Fitting a nanobody to a bacterial DUF503 protein

The surface this nanobody covers is a stretch of beta strands on a bacterial DUF503 domain-containing protein. Small nonpolar side chains, mostly valine and alanine, make up much of it, with negatively charged glutamates alongside.

The target sequence: MFVHSLCLHLHLPSHSLKGKRGIVKSILARARQDFNVSAAEVDLQDVPDEAVLAFATVTGDRSPGRHLLERLEDRIAEERPDVTIVAAEFEER

The starting nanobody: EVQLVESGGGLVQPGGSLRLSCTTSTSILDKYVMGWYRQAPGKQRELVASIYTTGYTKYADSMKGRFTISRDNARNTVFLEMNNLTTEDTAVYYCNAERVFRFSGEGDYWGQGTQVTVSS

This is the structural model for those sequences.
Amino acid sequence: MFVHSLCLHLHLPSHSLKGKRGIVKSILARARQDFNVSAAEVDLQDVPDEAVLAFATVTGDRSPGRHLLERLEDRIAEERPDVTIVAAEFEER
Amino acid sequence: EVQLVESGGGLVQPGGSLRLSCTTSTSILDKYVMGWYRQAPGKQRELVASIYTTGYTKYADSMKGRFTISRDNARNTVFLEMNNLTTEDTAVYYCNAERVFRFSGEGDYWGQGTQVTVSS
């Protein structure tokens, strides 16, 4: 049993917390829907142009979970060119 | 434990250029935000530039266009290229490593600093 996580630090095009929440909500919902992950904003909630998001999944094998989260990271970059991934960290247990 | 060693400081005339280097003792650039800070006598330490794990860079407003942060992950090295220097850039320059995601409770690492003196 392997638990995989991805943390992303994002720079966002938003200039207000209202605009930010819409962007973050859309990213989290899409990730849950398309990749079957748990997803949450875990830091910088009060910063209007940045967010830290976390994603997690469980697999029986090591490689599929890492590849799924790498595809998730790539999907975010492809679908939201106005969002910049400034840092990313993968972990597995 | 991670050690940071700065080099490349020295005396330069106004309008001149210097390139600072910071070498890390272990491979950390994939997990740490690397930064250059400076402290002039009688002033508070201030951020100059940061480079994130993806290569995204940030600069203090006063350094825009004159300073460039870059890295070479294979050599465990971060650089600061400083151009068009003025006497106001005279300071000790410090390399800093900060954990991108602070879930582990790891602290920051600092180098001992390198002196940059801009004088005619």
């Amino acid at each position: 049993m392997f638990v995989h996580s991805l943390c992303l630090h994002l720079h966002l095009p938003s200039h207000s917390l209202k605009g930010k929440r819409g962007i973050v909500k859309s990213i989290l919902a899409r990730a849950r829907q398309d990749f079957n992950v748990s997803a949450a904003e875990v830091d910088l909630q009060d910063v209007p142009d940045e967010a830290v998001l976390a994603f997690a999944t469980v697999t029986g094998d090591r490689s599929p979970g890492r590849h799924l989260l790498e595809r998730l990271e790539d999907r975010i970059a492809e679908e939201r060119p106005d969002v910049t991934i400034v840092a990313a960290e993968f972990e597995e247990r | 434990e991670v050690q940071l060693v700065e080099s490349g400081g020295g005396l330069v005339q106004p309008g001149g250029s210097l390139r600072l280097s910071c070498t890390t003792s272990t491979s950390i650039l994939d997990k740490y935000v690397m930064g250059w800070y400076r402290q002039a006598p009688g002033k508070q330490r201030e951020l100059v530039a940061s480079i994130y794990t993806t290569g995204y860079t940030k600069y203090a407003d006063s350094m825009k266009g004159r300073f460039t942060i870059s890295r070479d992950n294979a050599r465990n090295t971060v650089f600061l290229e400083m151009n068009n220097l003025t006497t106001e850039d005279t300071a000790v320059y410090y390399c800093n490593a900060e954990r991108v995601f602070r879930f582990s409770g790891e602290g920051d690492y600092w180098g001992q600093g390198t002196q940059v003196t801009v004088s005619s």

Positions are numbered sequentially along each chain, not by an antibody scheme. Every structure and every shift in binding described here comes from computation, with nothing measured at the bench.

At the start, the binder's CDR2 loop lies over target residues T84 to A87 and reaches E50, while CDR3 covers C7 to H9, V52 and A87 to E89. Each candidate is built from, and compared with, the best design so far, called the incumbent.

1. The first candidate changes T to N at position 53 in CDR2, where the threonine only grazes the target's V86, A87 and A88. It outperforms the starting design in silico and becomes the incumbent. N53 rests against A87 and hydrogen bonds to the backbone of A88. The longer side chain, with its amide tip, probably reaches a backbone partner that threonine cannot.

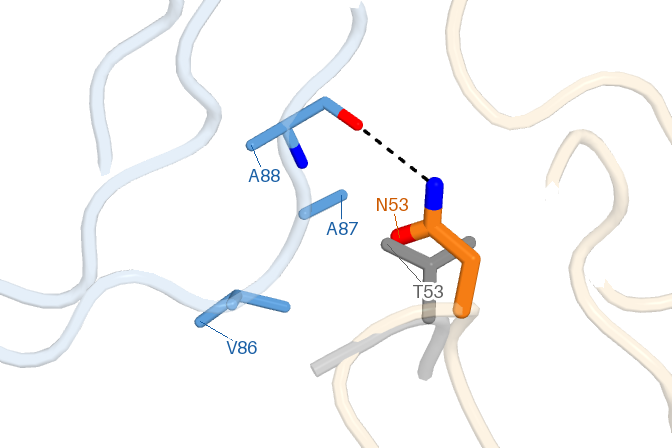
T to N at position 53 beside target V86, A87 and A88, with the old side chain gray, the new one orange and target residues blue. Here and below, any dashes link polar atoms that lie close in one sampled model; a bond that most other predictions lack is treated as absent in the text.

2. Two CDR2 mutations come together: Y to N at position 52 and T to L at position 54. The tyrosine lies against target V86, and the threonine bonds to V86's backbone while touching V86 and A87. This candidate underperforms badly in silico, and no reliable bound arrangement emerges. Losing a ring and a hydroxyl may loosen the loop's hold, though either change could be responsible.

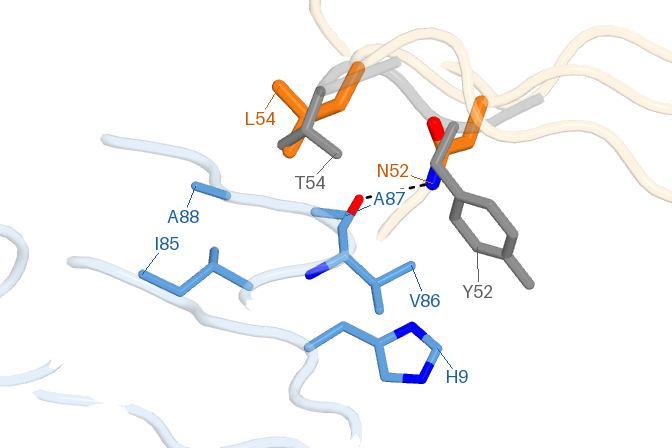
Y to N at position 52 and T to L at position 54, near target I85 to A88.

3. In CDR3, R to I at position 99 accompanies F to Y at position 103. The incumbent's arginine forms a salt bridge with target E89, and its phenylalanine sits on C7 and V42. In silico, the pair underperforms. I99 finds no lasting contact, while Y103 leans on E89 and hydrogen bonds to it. That bond apparently fails to repay the lost charge pair and nonpolar packing.

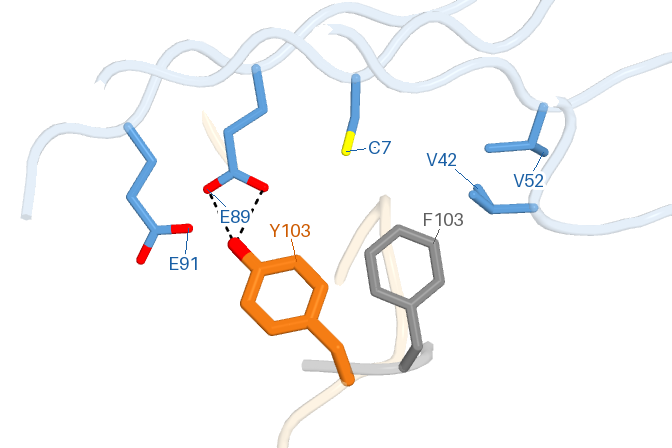
F to Y at position 103, with target C7, V42 and E89.

4. R to H at position 99 alters only the residue that forms that salt bridge with E89. The candidate runs about level with the incumbent in silico and is not adopted. H99 hydrogen bonds to E89, and the binder's F103 picks up contact with target V52. A polar partner for the glutamate may be enough here, perhaps helped by the added packing.

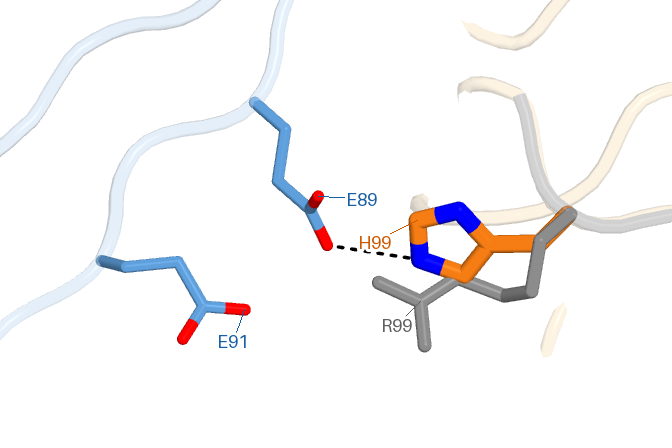
R to H at position 99, beside target E89 and E91.

5. Next is F to H at position 101, a CDR3 residue whose ring touches target C7, L8, H9, V52, A87, A88 and E89. The result is severe underperformance in silico, with no convincing placement on the target. Histidine is also a flat ring, but smaller and more polar, so it probably suits this largely nonpolar spot poorly.

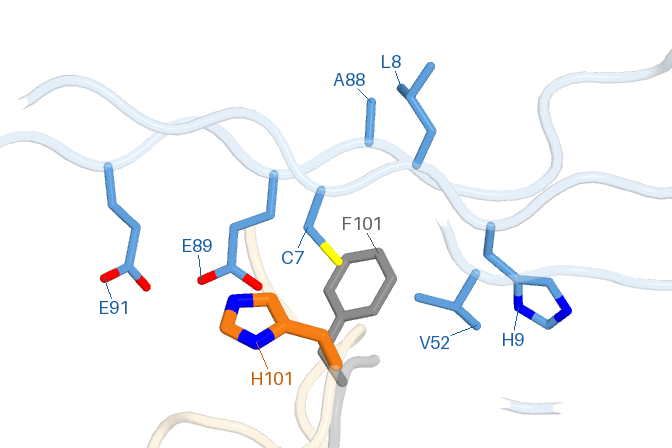
F to H at position 101, among target C7, L8, H9, V52 and A88.

6. This candidate combines Y to R at position 56, where the CDR2 tyrosine covers target T84 and V86, with F to V at position 101, the ring spanning C7 to H9, V52 and A87 to E89. It heavily underperforms the incumbent in silico, and its position on the target is uncertain. Valine is nonpolar but likely too short to fill the ring's space. The arginine may contribute too.

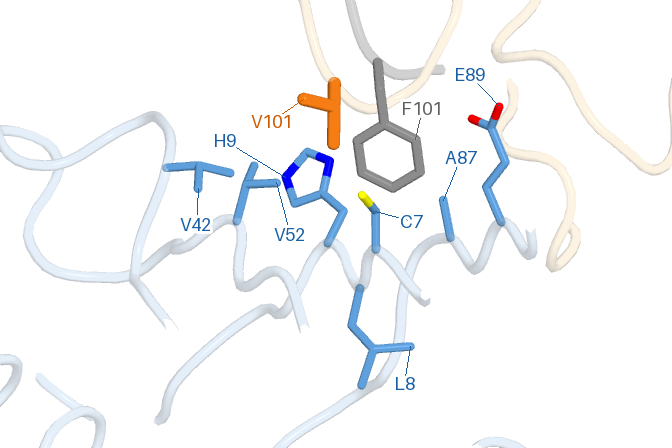
F to V at position 101, with target C7, L8, H9, V52 and A87.

7. N to L at position 53 is paired with F to S at position 103. The asparagine touches target A87 and bonds to A88's backbone, while the phenylalanine contacts C7 and V42. Underperformance in silico is steep, and no dependable complex is predicted. Leucine's side chain cannot hydrogen bond and serine offers little nonpolar surface, so both loops plausibly lose a foothold.

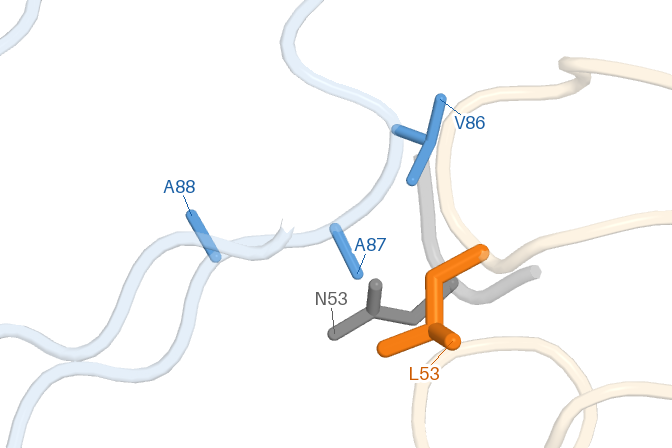
N to L at position 53, beside target V86, A87 and A88.

8. Y to R at position 56 now appears alone, replacing the ring over target T84 and V86. It underperforms in silico, though less drastically than candidate 6. R56 still touches both residues, but the binder's K58 loses its salt bridge with E50. A flexible, charged chain may cover this patch less well and disturb the nearby lysine.

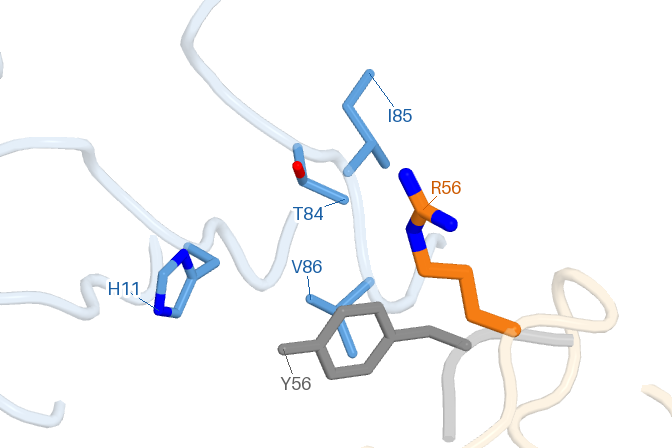
Y to R at position 56, near target T84 and V86.

9. Here the mutations are Y to I at position 52, which contacts target V86, and F to W at position 101, which lies across C7 to H9, V52 and A87 to E89. The candidate underperforms by a wide margin in silico and has no trustworthy binding geometry. Tryptophan may be too bulky, or branched isoleucine a poor stand-in for a flat ring. The pairing cannot separate the two.

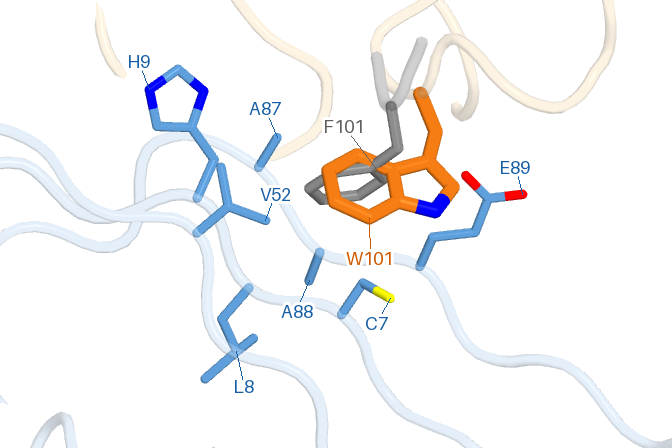
F to W at position 101, among target C7, L8, H9, V52 and A88.

10. T to R at position 54 replaces the threonine that bonds to target V86's backbone and touches V86 and A87. In silico it is roughly a tie, and the incumbent stays. R54 gives up that bond but lies along I85 to A88 and forms a salt bridge with E73. Meanwhile the binder's Y56 loses T84, and its K58 loses E50. Gains and losses seem to cancel.

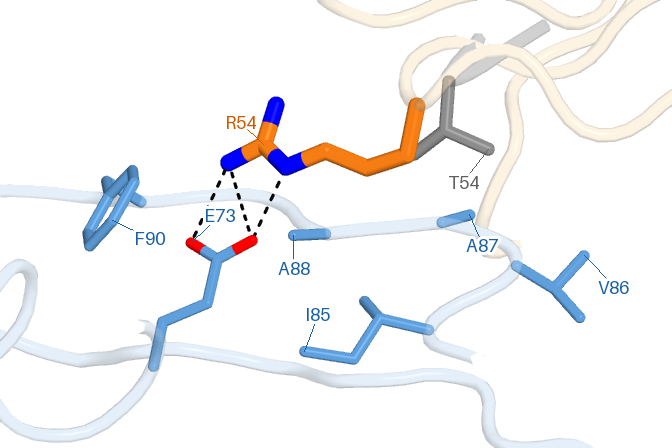
T to R at position 54, with target E73 and I85 to A88.

11. Y to V at position 52 joins T to Y at position 54, changing the ring on target V86 and the threonine bonded to that residue's backbone. Together they underperform sharply in silico, leaving the binding mode unresolved. Valine may cover too little of V86. Bulk alone is a weak explanation at 54, since arginine fits, but a rigid ring could be harder to accommodate.

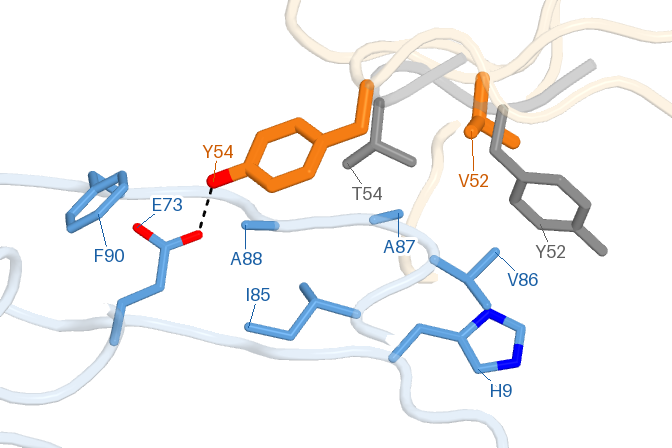
Y to V at position 52 and T to Y at position 54, near target I85 to A88.

12. This candidate makes K to R at position 31 in CDR1 and K to R at position 58 in CDR2. The first lysine rests against target E89, and the second forms a salt bridge with E50. The pair outperforms the incumbent in silico, and both mutations carry forward. R31 keeps its packing and adds salt bridges to E89 and E91, while R58 retains E50. Arginine's broad charged tip suits neighboring carboxylates, a plausible source of the gain, although neither mutation is tested alone.

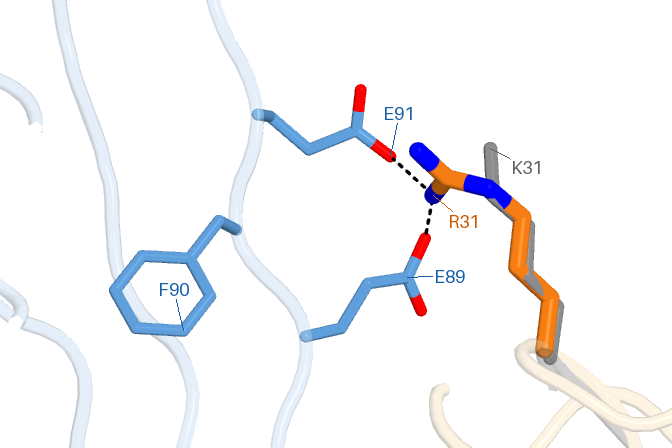
K to R at position 31, beside target E89 and E91.

13. Y to F at position 52 removes the hydroxyl from the ring on target V86, and R to N at position 102 changes a CDR3 residue with no persistent target contact. In silico this candidate outperforms the incumbent and takes its place. F52 still lies on V86, and N102 also makes no lasting contact. The contacts do not explain the gain or show which mutation supplies it.

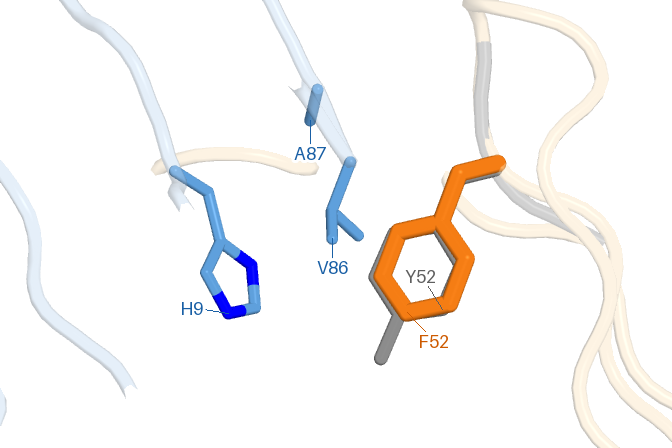
Y to F at position 52, with target H9, V86 and A87.

14. R to N at position 99 comes with F to L at position 103, altering the salt bridge to target E89 and the ring on C7 and V42. The combination greatly underperforms in silico. Both new residues merely brush E89, and the binder's R31 stops packing against it. The smaller side chains probably fall short of their former partners.

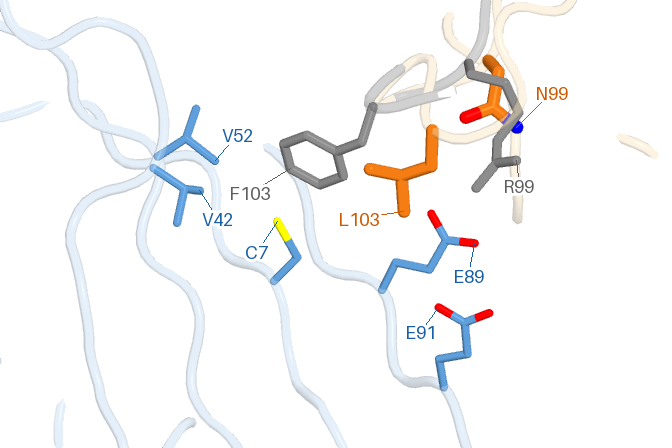
R to N at position 99 and F to L at position 103, near target C7, V42 and E89.

15. T to S at position 54 and R to K at position 99 change the threonine on target V86 and A87 and the arginine paired with E89. The candidate underperforms dramatically in silico. S54 keeps the backbone bond to V86 but loses the packing, K99 has no stable contact, and the binder's F52 gains target H9. Threonine's methyl group, arginine's reach or both may matter.

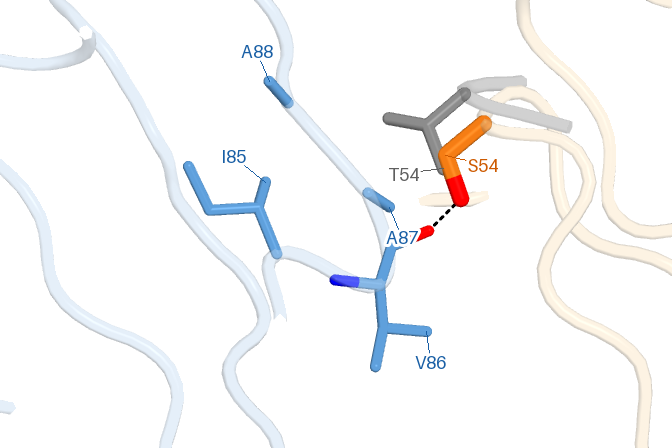
T to S at position 54, beside target I85 to A88.

16. T to P at position 54 is combined with Y to R at position 56. The threonine bonds to target V86's backbone and touches V86 and A87, while the tyrosine covers T84 and V86. In silico, the candidate underperforms markedly, with no credible docked structure. R56 was already unfavorable alone, and proline, which lacks the hydroxyl and constrains the backbone, may distort CDR2.

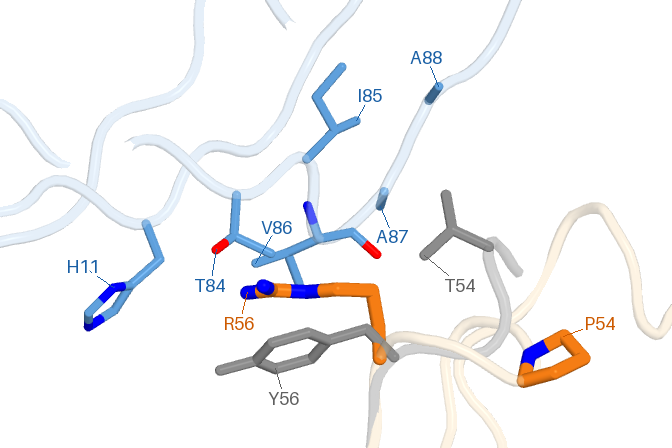
T to P at position 54 and Y to R at position 56, overlaid on the earlier design's pose near target T84 to A88.

The best design is candidate 13, carrying R31, F52, N53, R58 and N102. It far outperforms the starting nanobody in silico, and its interface is predicted with confidence.

The final sequence: EVQLVESGGGLVQPGGSLRLSCTTSTSILDRYVMGWYRQAPGKQRELVASIFNTGYTRYADSMKGRFTISRDNARNTVFLEMNNLTTEDTAVYYCNAERVFNFSGEGDYWGQGTQVTVSS

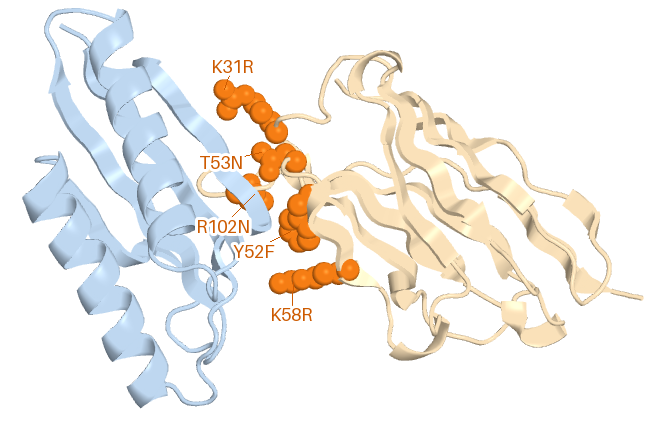
The final complex, with the target pale blue, the binder pale orange and side chains that differ from the start as orange spheres.

For this target, the predictions favor aromatic rings on the nonpolar strand surface. Binder F101 makes the broadest contact, across target C7 to H9, V52 and A87 to E89, with V100 beside it on A87 and E89. Binder F103 covers C7 and V42, F52 covers V86, and Y56 covers T84 and V86. The target's backbone is well served by small polar side chains, N53 bonding to A88 and T54 to V86, although arginine at 54 does about as well.

For the glutamates, the predictions favor arginine at binder position 31 for E89 and E91, at 58 for E50, and at 99 for E89, where histidine is comparable. They argue against histidine at 101 and arginine at 56. Other replacements of F101 or F103, nonaromatic residues at 52, and isoleucine, asparagine or lysine at 99 also look risky, though that evidence comes only from paired mutations.